Target, a DUF2255 family protein from a Chloroflexota bacterium: MKAFPPADLARLRREGEVRIEPAAQDRERPAKPIIWVVTDDSGVFVRSYLGARGKWYQRLRKDPRATLHVGRQRIPVRARAVSGGALNKRVDDAYLHKYGKRSPDSTAAMLKPNVRRTTLRLVPA

Starting nanobody: QVQLVETGGGSVQAGDSLTLSCAASERLDEFVSLGWYRQVPGKEREPVAALFVVLGKTNYADSVEGRFTISRDNAKNTMYLRMSSLKPEDTAVYYCAATRSLIRPDRYDYWGQGTQVTVSS

Folding the sequences together gives this model.
Amino acid sequence: MKAFPPADLARLRREGEVRIEPAAQDRERPAKPIIWVVTDDSGVFVRSYLGARGKWYQRLRKDPRATLHVGRQRIPVRARAVSGGALNKRVDDAYLHKYGKRSPDSTAAMLKPNVRRTTLRLVPA
Amino acid sequence: QVQLVETGGGSVQAGDSLTLSCAASERLDEFVSLGWYRQVPGKEREPVAALFVVLGKTNYADSVEGRFTISRDNAKNTMYLRMSSLKPEDTAVYYCAATRSLIRPDRYDYWGQGTQVTVSS
Repeated sequence: MKAFPPADLARLRREGEVRIEPAAQDRERPAKPIIWVVTDDSGVFVRSYLGARGKWYQRLRKDPRATLHVGRQRIPVRARAVSGGALNKRVDDAYLHKYGKRSPDSTAAMLKPNVRRTTLRLVPA
Repeated sequence: QVQLVETGGGSVQAGDSLTLSCAASERLDEFVSLGWYRQVPGKEREPVAALFVVLGKTNYADSVEGRFTISRDNAKNTMYLRMSSLKPEDTAVYYCAATRSLIRPDRYDYWGQGTQVTVSS
């Protein structure tokens, strides 16, 4: 599995909010919604706050290519659906660690079953 | 381009009930937080009620807790503030508000124009 450059990984670990841009979009209404990103030793993960109805999530389920916008930096990625209780628990802990104190209600929302089921691993494109 | 429009304001007597409505131009379940604020002339806008959408968690100002209820109807894209046991000090312009911010769900980005509620003794 390809690894993110260390500088990119460090920035993703630090940044509170990033934007995700699915590869195929209507240019009249480009979507770069704000999302959260978490990291641990095994990778980089995201979840759709709106669960399966999140439009950016639905697009990535059909076409996994996207660009992460971290400030002015662009990081090409591909999304992969992941599953497994142990992995989801580690991702839960990563959300609690990164966001739990400053945004407790939004963090709790990210841990709900319908949101947890949308966990995607991001890998370098 | 999000538009919020309040209706249902008016003049009532102390002890009466009144329900405010806020129609949104987009689906309410796409926001992180929804809220109601009020403003008395010469004072700053103050929070009244908030609803964190995904959790269904509500918060109320101490002065209205037990008397006011925030709610929503996703099918109608409308949120509500049911106000009961109204007091003259509830007289204010009431605003609905919404945000998509996960980090700061108590910072509202979209606001309505306001509706007047006047409570006579």

The site combines helices and loops. Binder CDR1 meets target Y49 and R53, CDR2 lies along the helix bearing target D105 and A109, and CDR3 reaches target E17, W36, Y99 and R102. Numbering is sequential along each chain rather than by an antibody scheme, and every replacement is in the binder. All structures and binding effects here are predictions, not experimental findings.

Problem: Before we order E30D, in CDR1, does it hurt binding?

Solution: No, it is predicted to help, and this mutant becomes the working design. E30 only grazes target L50, R53 and K55, whereas D30 forms a salt bridge with R53. The shorter side chain probably positions the same charge better.

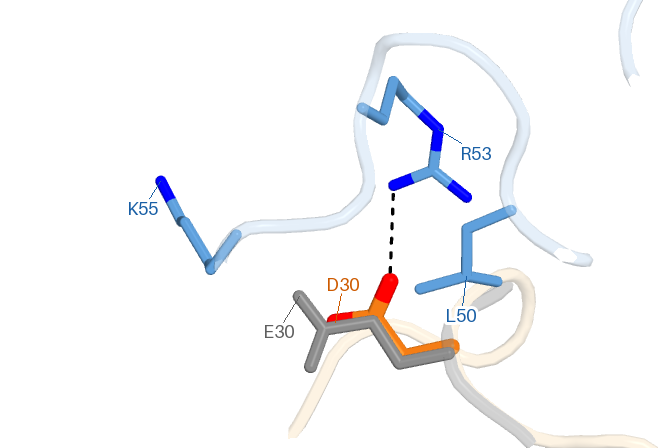
E30D near target L50, R53 and K55, with the old side chain gray, the new one orange and target residues blue. These views use one predicted model apiece and draw its polar contacts as dashes; the text follows the consensus of the predictions, so the two can differ.

Problem: Should we worry about I103M/R104W, in CDR3?

Solution: No, predicted binding holds level, so the working design stays. M103 keeps the backbone hydrogen bond to target S103 and the packing on E17, Y99 and R102, trading W36 for G16. R104 has no steady contact, and W104 merely brushes target E17 and R102.

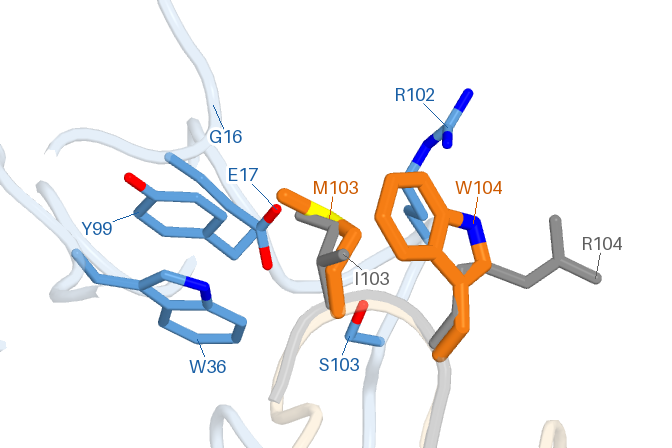
I103M/R104W with target G16, E17, W36, Y99, R102 and S103.

Problem: If we introduce R27N/V54Y, in CDR1 and CDR2, should the binder improve?

Solution: No, expect a steep decline. R27 sits near the like-charged target R53, and V54 rests against target A109 and K112. The mutant has no reliable pose, so crowding by tyrosine is only a guess.

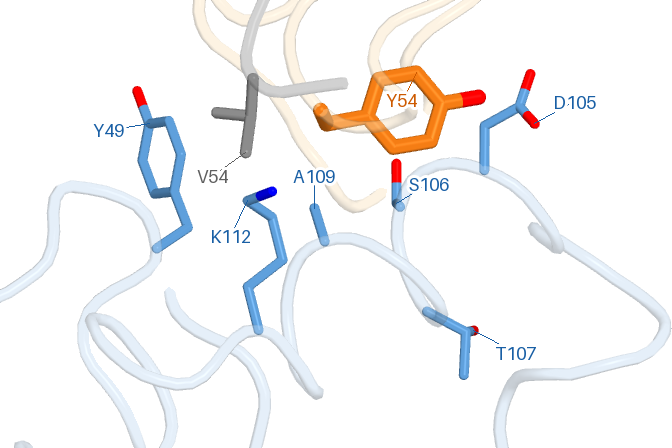
V54Y laid onto the earlier pose, near target Y49, A109 and K112.

Problem: Does K57Y/P105N, in CDR2 and CDR3, hurt binding?

Solution: Yes, predicted binding suffers badly, and the pose becomes uncertain. Tyrosine cannot reproduce the salt bridge from K57 to target D105. P105 hardly touches target S106 but may stiffen its loop, so either replacement could be responsible.

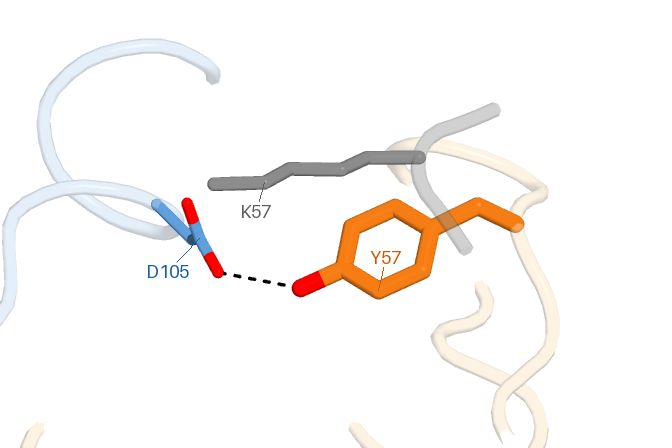
K57Y beside target D105.

Problem: Is I103S/P105S, in CDR3, cause for concern?

Solution: Yes, binding is predicted to worsen. Serine at 103 adds hydrogen bonds to target E17 and W36 but gives up packing on W36, Y99 and R102, while serine at 105 has no steady contact. Polar bonds may be a poor substitute for nonpolar bulk here, though the two replacements are not separated.

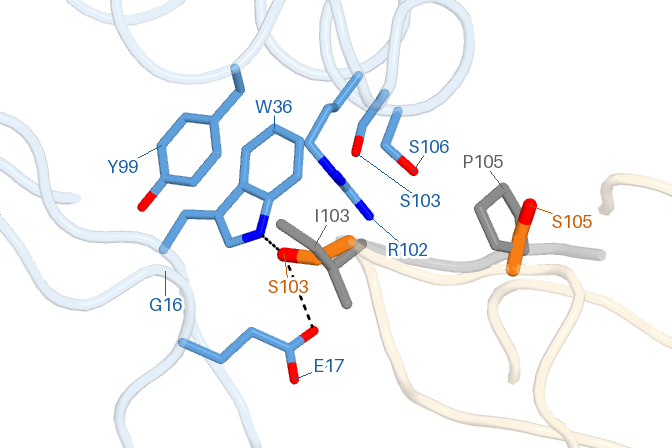
I103S/P105S with target E17, W36, Y99, R102 and S106.

Problem: Should I103M alone improve the binder?

Solution: No, expect no meaningful change, and the working design keeps I103. Methionine retains all of isoleucine's target partners and adds G16, suggesting that either hydrophobic side chain fits.

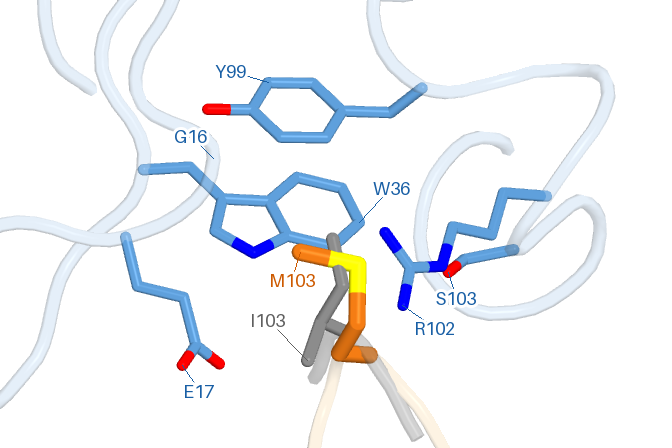
I103M among target G16, E17, W36, Y99, R102 and S103.

Problem: Before we order R27Y/F52Y, in CDR1 and CDR2, does it cost us binding?

Solution: Yes, the predicted loss is large. Y27 removes a positive charge near target R53 but finds no steady partner. F52 lies against target D105, S106 and A109, while Y52 keeps only D105. Its hydroxyl may fit poorly against the helix, although Y27 could also contribute.

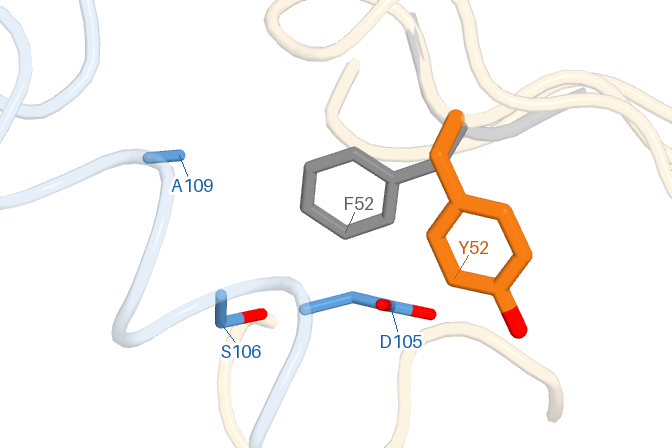
F52Y with target D105, S106 and A109.

Problem: Should we worry about D29K, in CDR1?

Solution: Yes, predicted binding weakens. The backbone hydrogen bond to target R53 survives, but lysine presses a positive charge against that arginine, and repulsion is the likely cost. Binder F52 also loses touch with target A109.

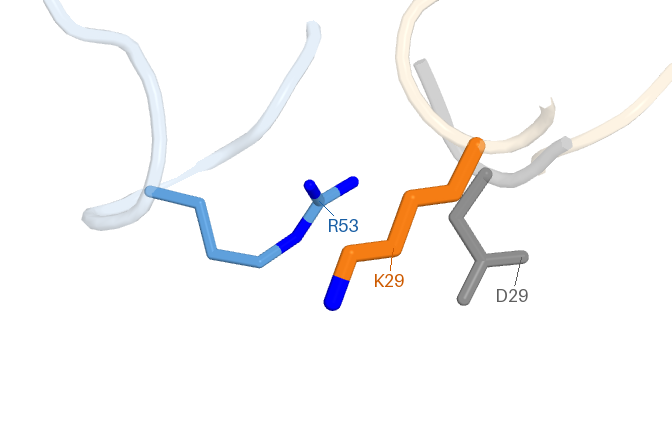
D29K beside target R53.

Problem: Would D30L/I103N, in CDR1 and CDR3, improve the binder?

Solution: No, expect a sharp drop, with no dependable pose. Leucine cannot form the salt bridge to target R53, and asparagine puts a polar group where isoleucine nestles against target W36 and Y99. Either could matter.

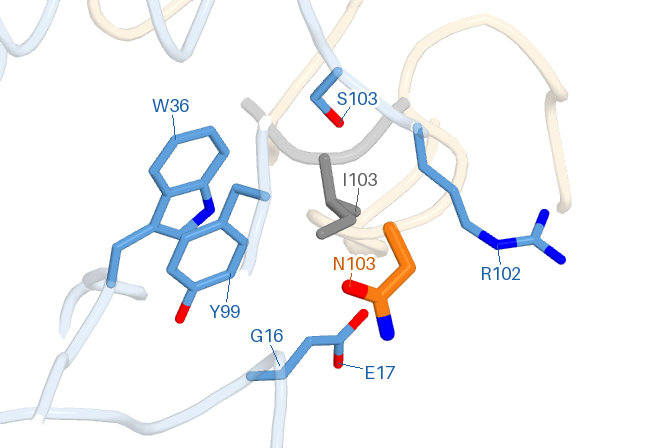
I103N with target E17, W36, Y99 and R102.

Problem: Does R27E/V54I, in CDR1 and CDR2, hurt binding?

Solution: Yes, the prediction is worse. E27 might be expected to attract target R53, yet it makes no steady contact. I54 keeps valine's contacts with target A109 and K112 and adds Y49. These contacts do not explain the decline.

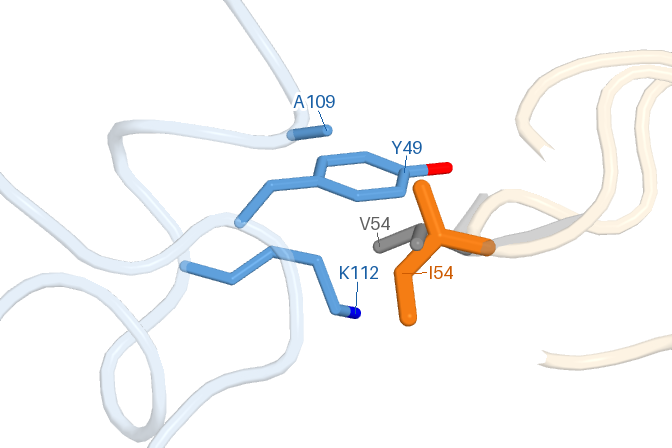
V54I near target Y49, A109 and K112.

Problem: Is R104W alone, in CDR3, anything to fear?

Solution: Yes, binding is predicted to fall steeply. Neither side chain holds a steady target contact, so the interface offers no explanation. The same replacement is tolerated alongside I103M, which suggests that context matters.

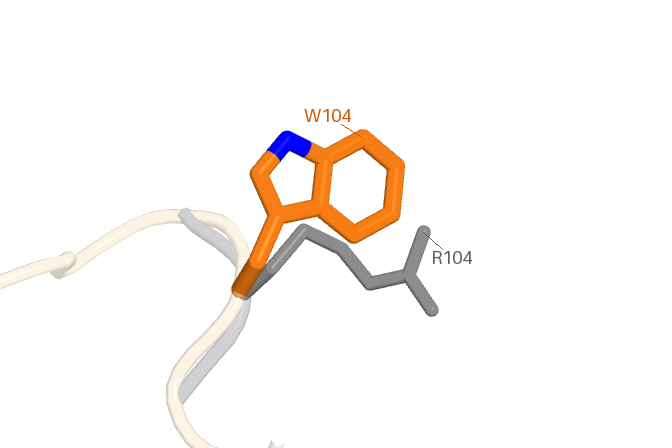
R104W, with no target residue close enough to be drawn.

Problem: If we introduce L55Y/K57G, in CDR2, should the binder improve?

Solution: No, expect much weaker binding and an unresolved pose. L55 lies against target D105 and A108, where tyrosine may be too bulky, and glycine removes the salt bridge to D105. Both mutants lacking K57 fare badly, but each carries a second replacement.

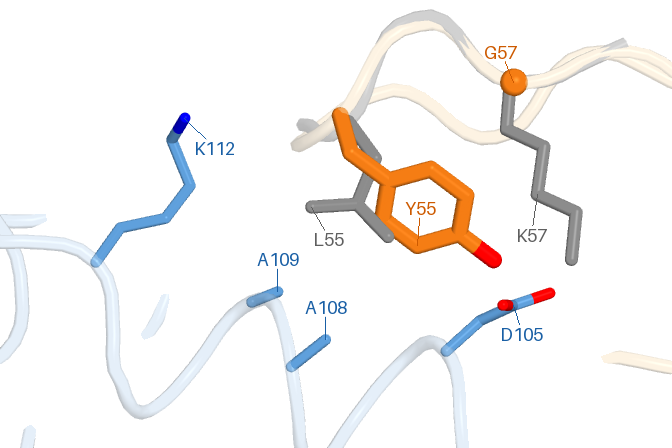
L55Y/K57G laid onto the earlier pose, near target D105, A108, A109 and K112.

Problem: Before we order V54A/R104W, in CDR2 and CDR3, does it hurt binding?

Solution: No, it is predicted to help, and both replacements enter the working design. A54 exchanges packing on target A109 and K112 for contact with Y49 and a backbone hydrogen bond to K112. W104 now rests on target R102. Since R104W alone fares badly, V54A makes the difference in this pairing, perhaps by letting the backbone approach more closely.

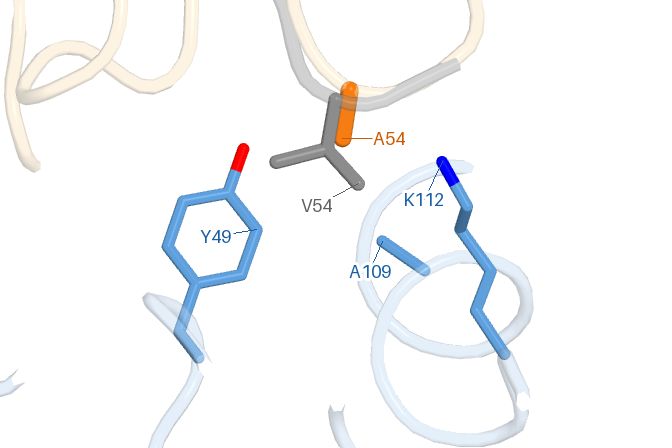
V54A with target Y49, A109 and K112.

Problem: Should we worry about L102I/I103M, in CDR3?

Solution: No, predicted binding improves, and the working design takes both. I102 keeps target W36, Y49 and the backbone hydrogen bond to S106, while its packing shifts from S106 to M110. M103 adds target W36, though binder A54 loses target Y49. The pair may fill this largely hydrophobic patch better; neither is tested alone in this background.

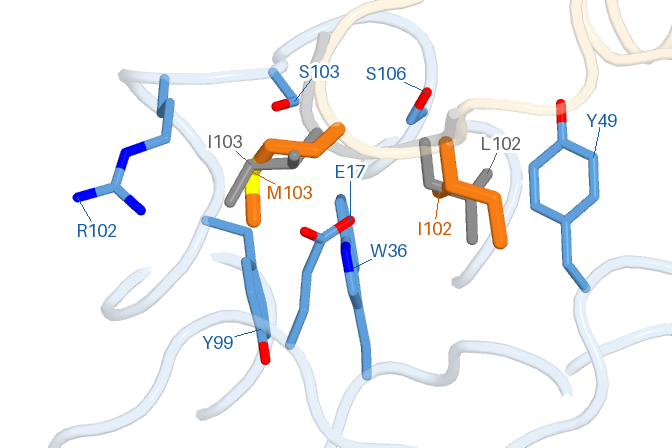
L102I/I103M with target E17, W36, Y49, Y99, R102 and S106.

Problem: Would R27L/D30N, in CDR1, improve the binder?

Solution: No, expect little change, so the working design stands. L27 removes a like charge beside target R53 and scarcely touches it, while N30 turns the salt bridge to R53 into a hydrogen bond. The effects may cancel.

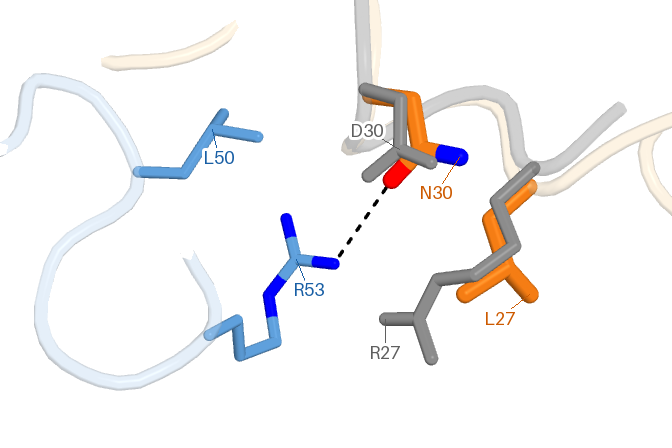
R27L/D30N near target L50 and R53.

Problem: Does M103V, in CDR3, hurt binding?

Solution: Yes, severely, according to the prediction. Valine only skims target E17, I34, W36 and S103, losing the packing on G16, Y99 and R102 and the backbone hydrogen bond to S103. It is hydrophobic but apparently too short.

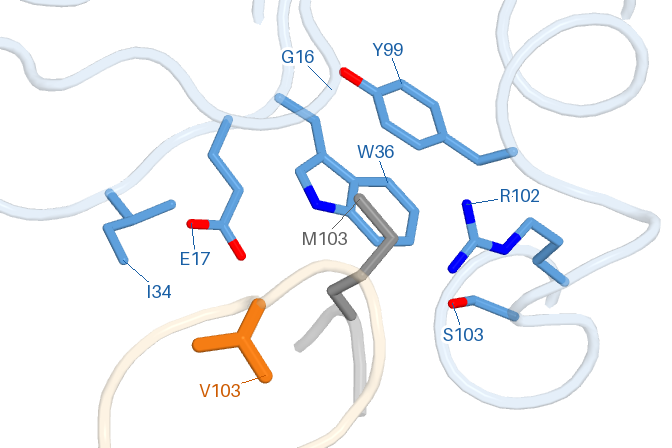
M103V with target G16, E17, I34, W36, Y99 and R102.

Problem: Is D29Y/L55S, in CDR1 and CDR2, cause for concern?

Solution: Yes, predicted binding drops sharply, with no trustworthy pose. Tyrosine removes a negative charge near target R53, which the backbone of D29 binds, and serine shrinks the side chain resting on target D105. The blame cannot be divided.

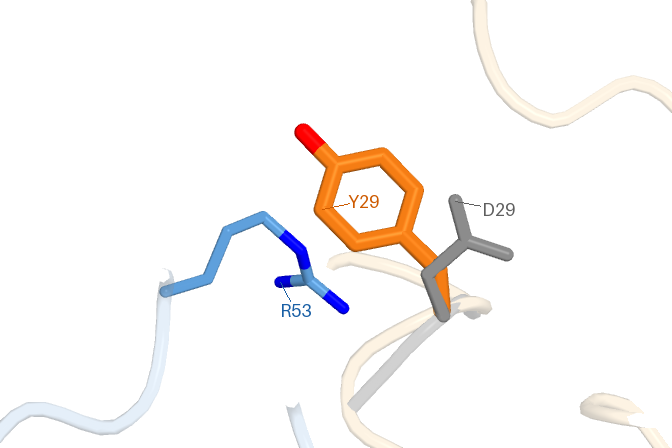
D29Y laid onto the earlier pose, beside target R53.

The best design carries E30D/V54A/L102I/I103M/R104W. It is predicted to bind far better than the start, with a confidently modelled interface.

Final nanobody: QVQLVETGGGSVQAGDSLTLSCAASERLDDFVSLGWYRQVPGKEREPVAALFVALGKTNYADSVEGRFTISRDNAKNTMYLRMSSLKPEDTAVYYCAATRSIMWPDRYDYWGQGTQVTVSS

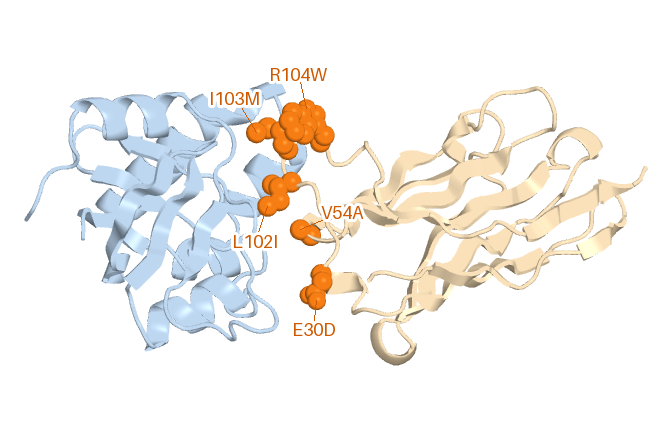
The whole final complex, with the target pale blue, the binder pale orange and side chains that differ from the start as orange spheres.

The predictions favor hydrophobic CDR3 side chains against target W36, Y49, Y99 and M110: isoleucine at binder 102, and methionine or isoleucine at 103, with backbone hydrogen bonds to target S106 and S103. Valine at 103 is disfavored, as are the mutants with polar residues there. Near target R53, they favor aspartate at binder 29 and 30 and disfavor lysine at 29, while no mutant that removes R27 brings a gain.

Along the target helix, they favor keeping binder F52, L55 and the K57 salt bridge to target D105, though that evidence comes from paired replacements. At binder 54 they favor a small residue whose backbone reaches target K112 over a bulky one. W104 is best avoided on its own, being tolerated only alongside A54 or M103.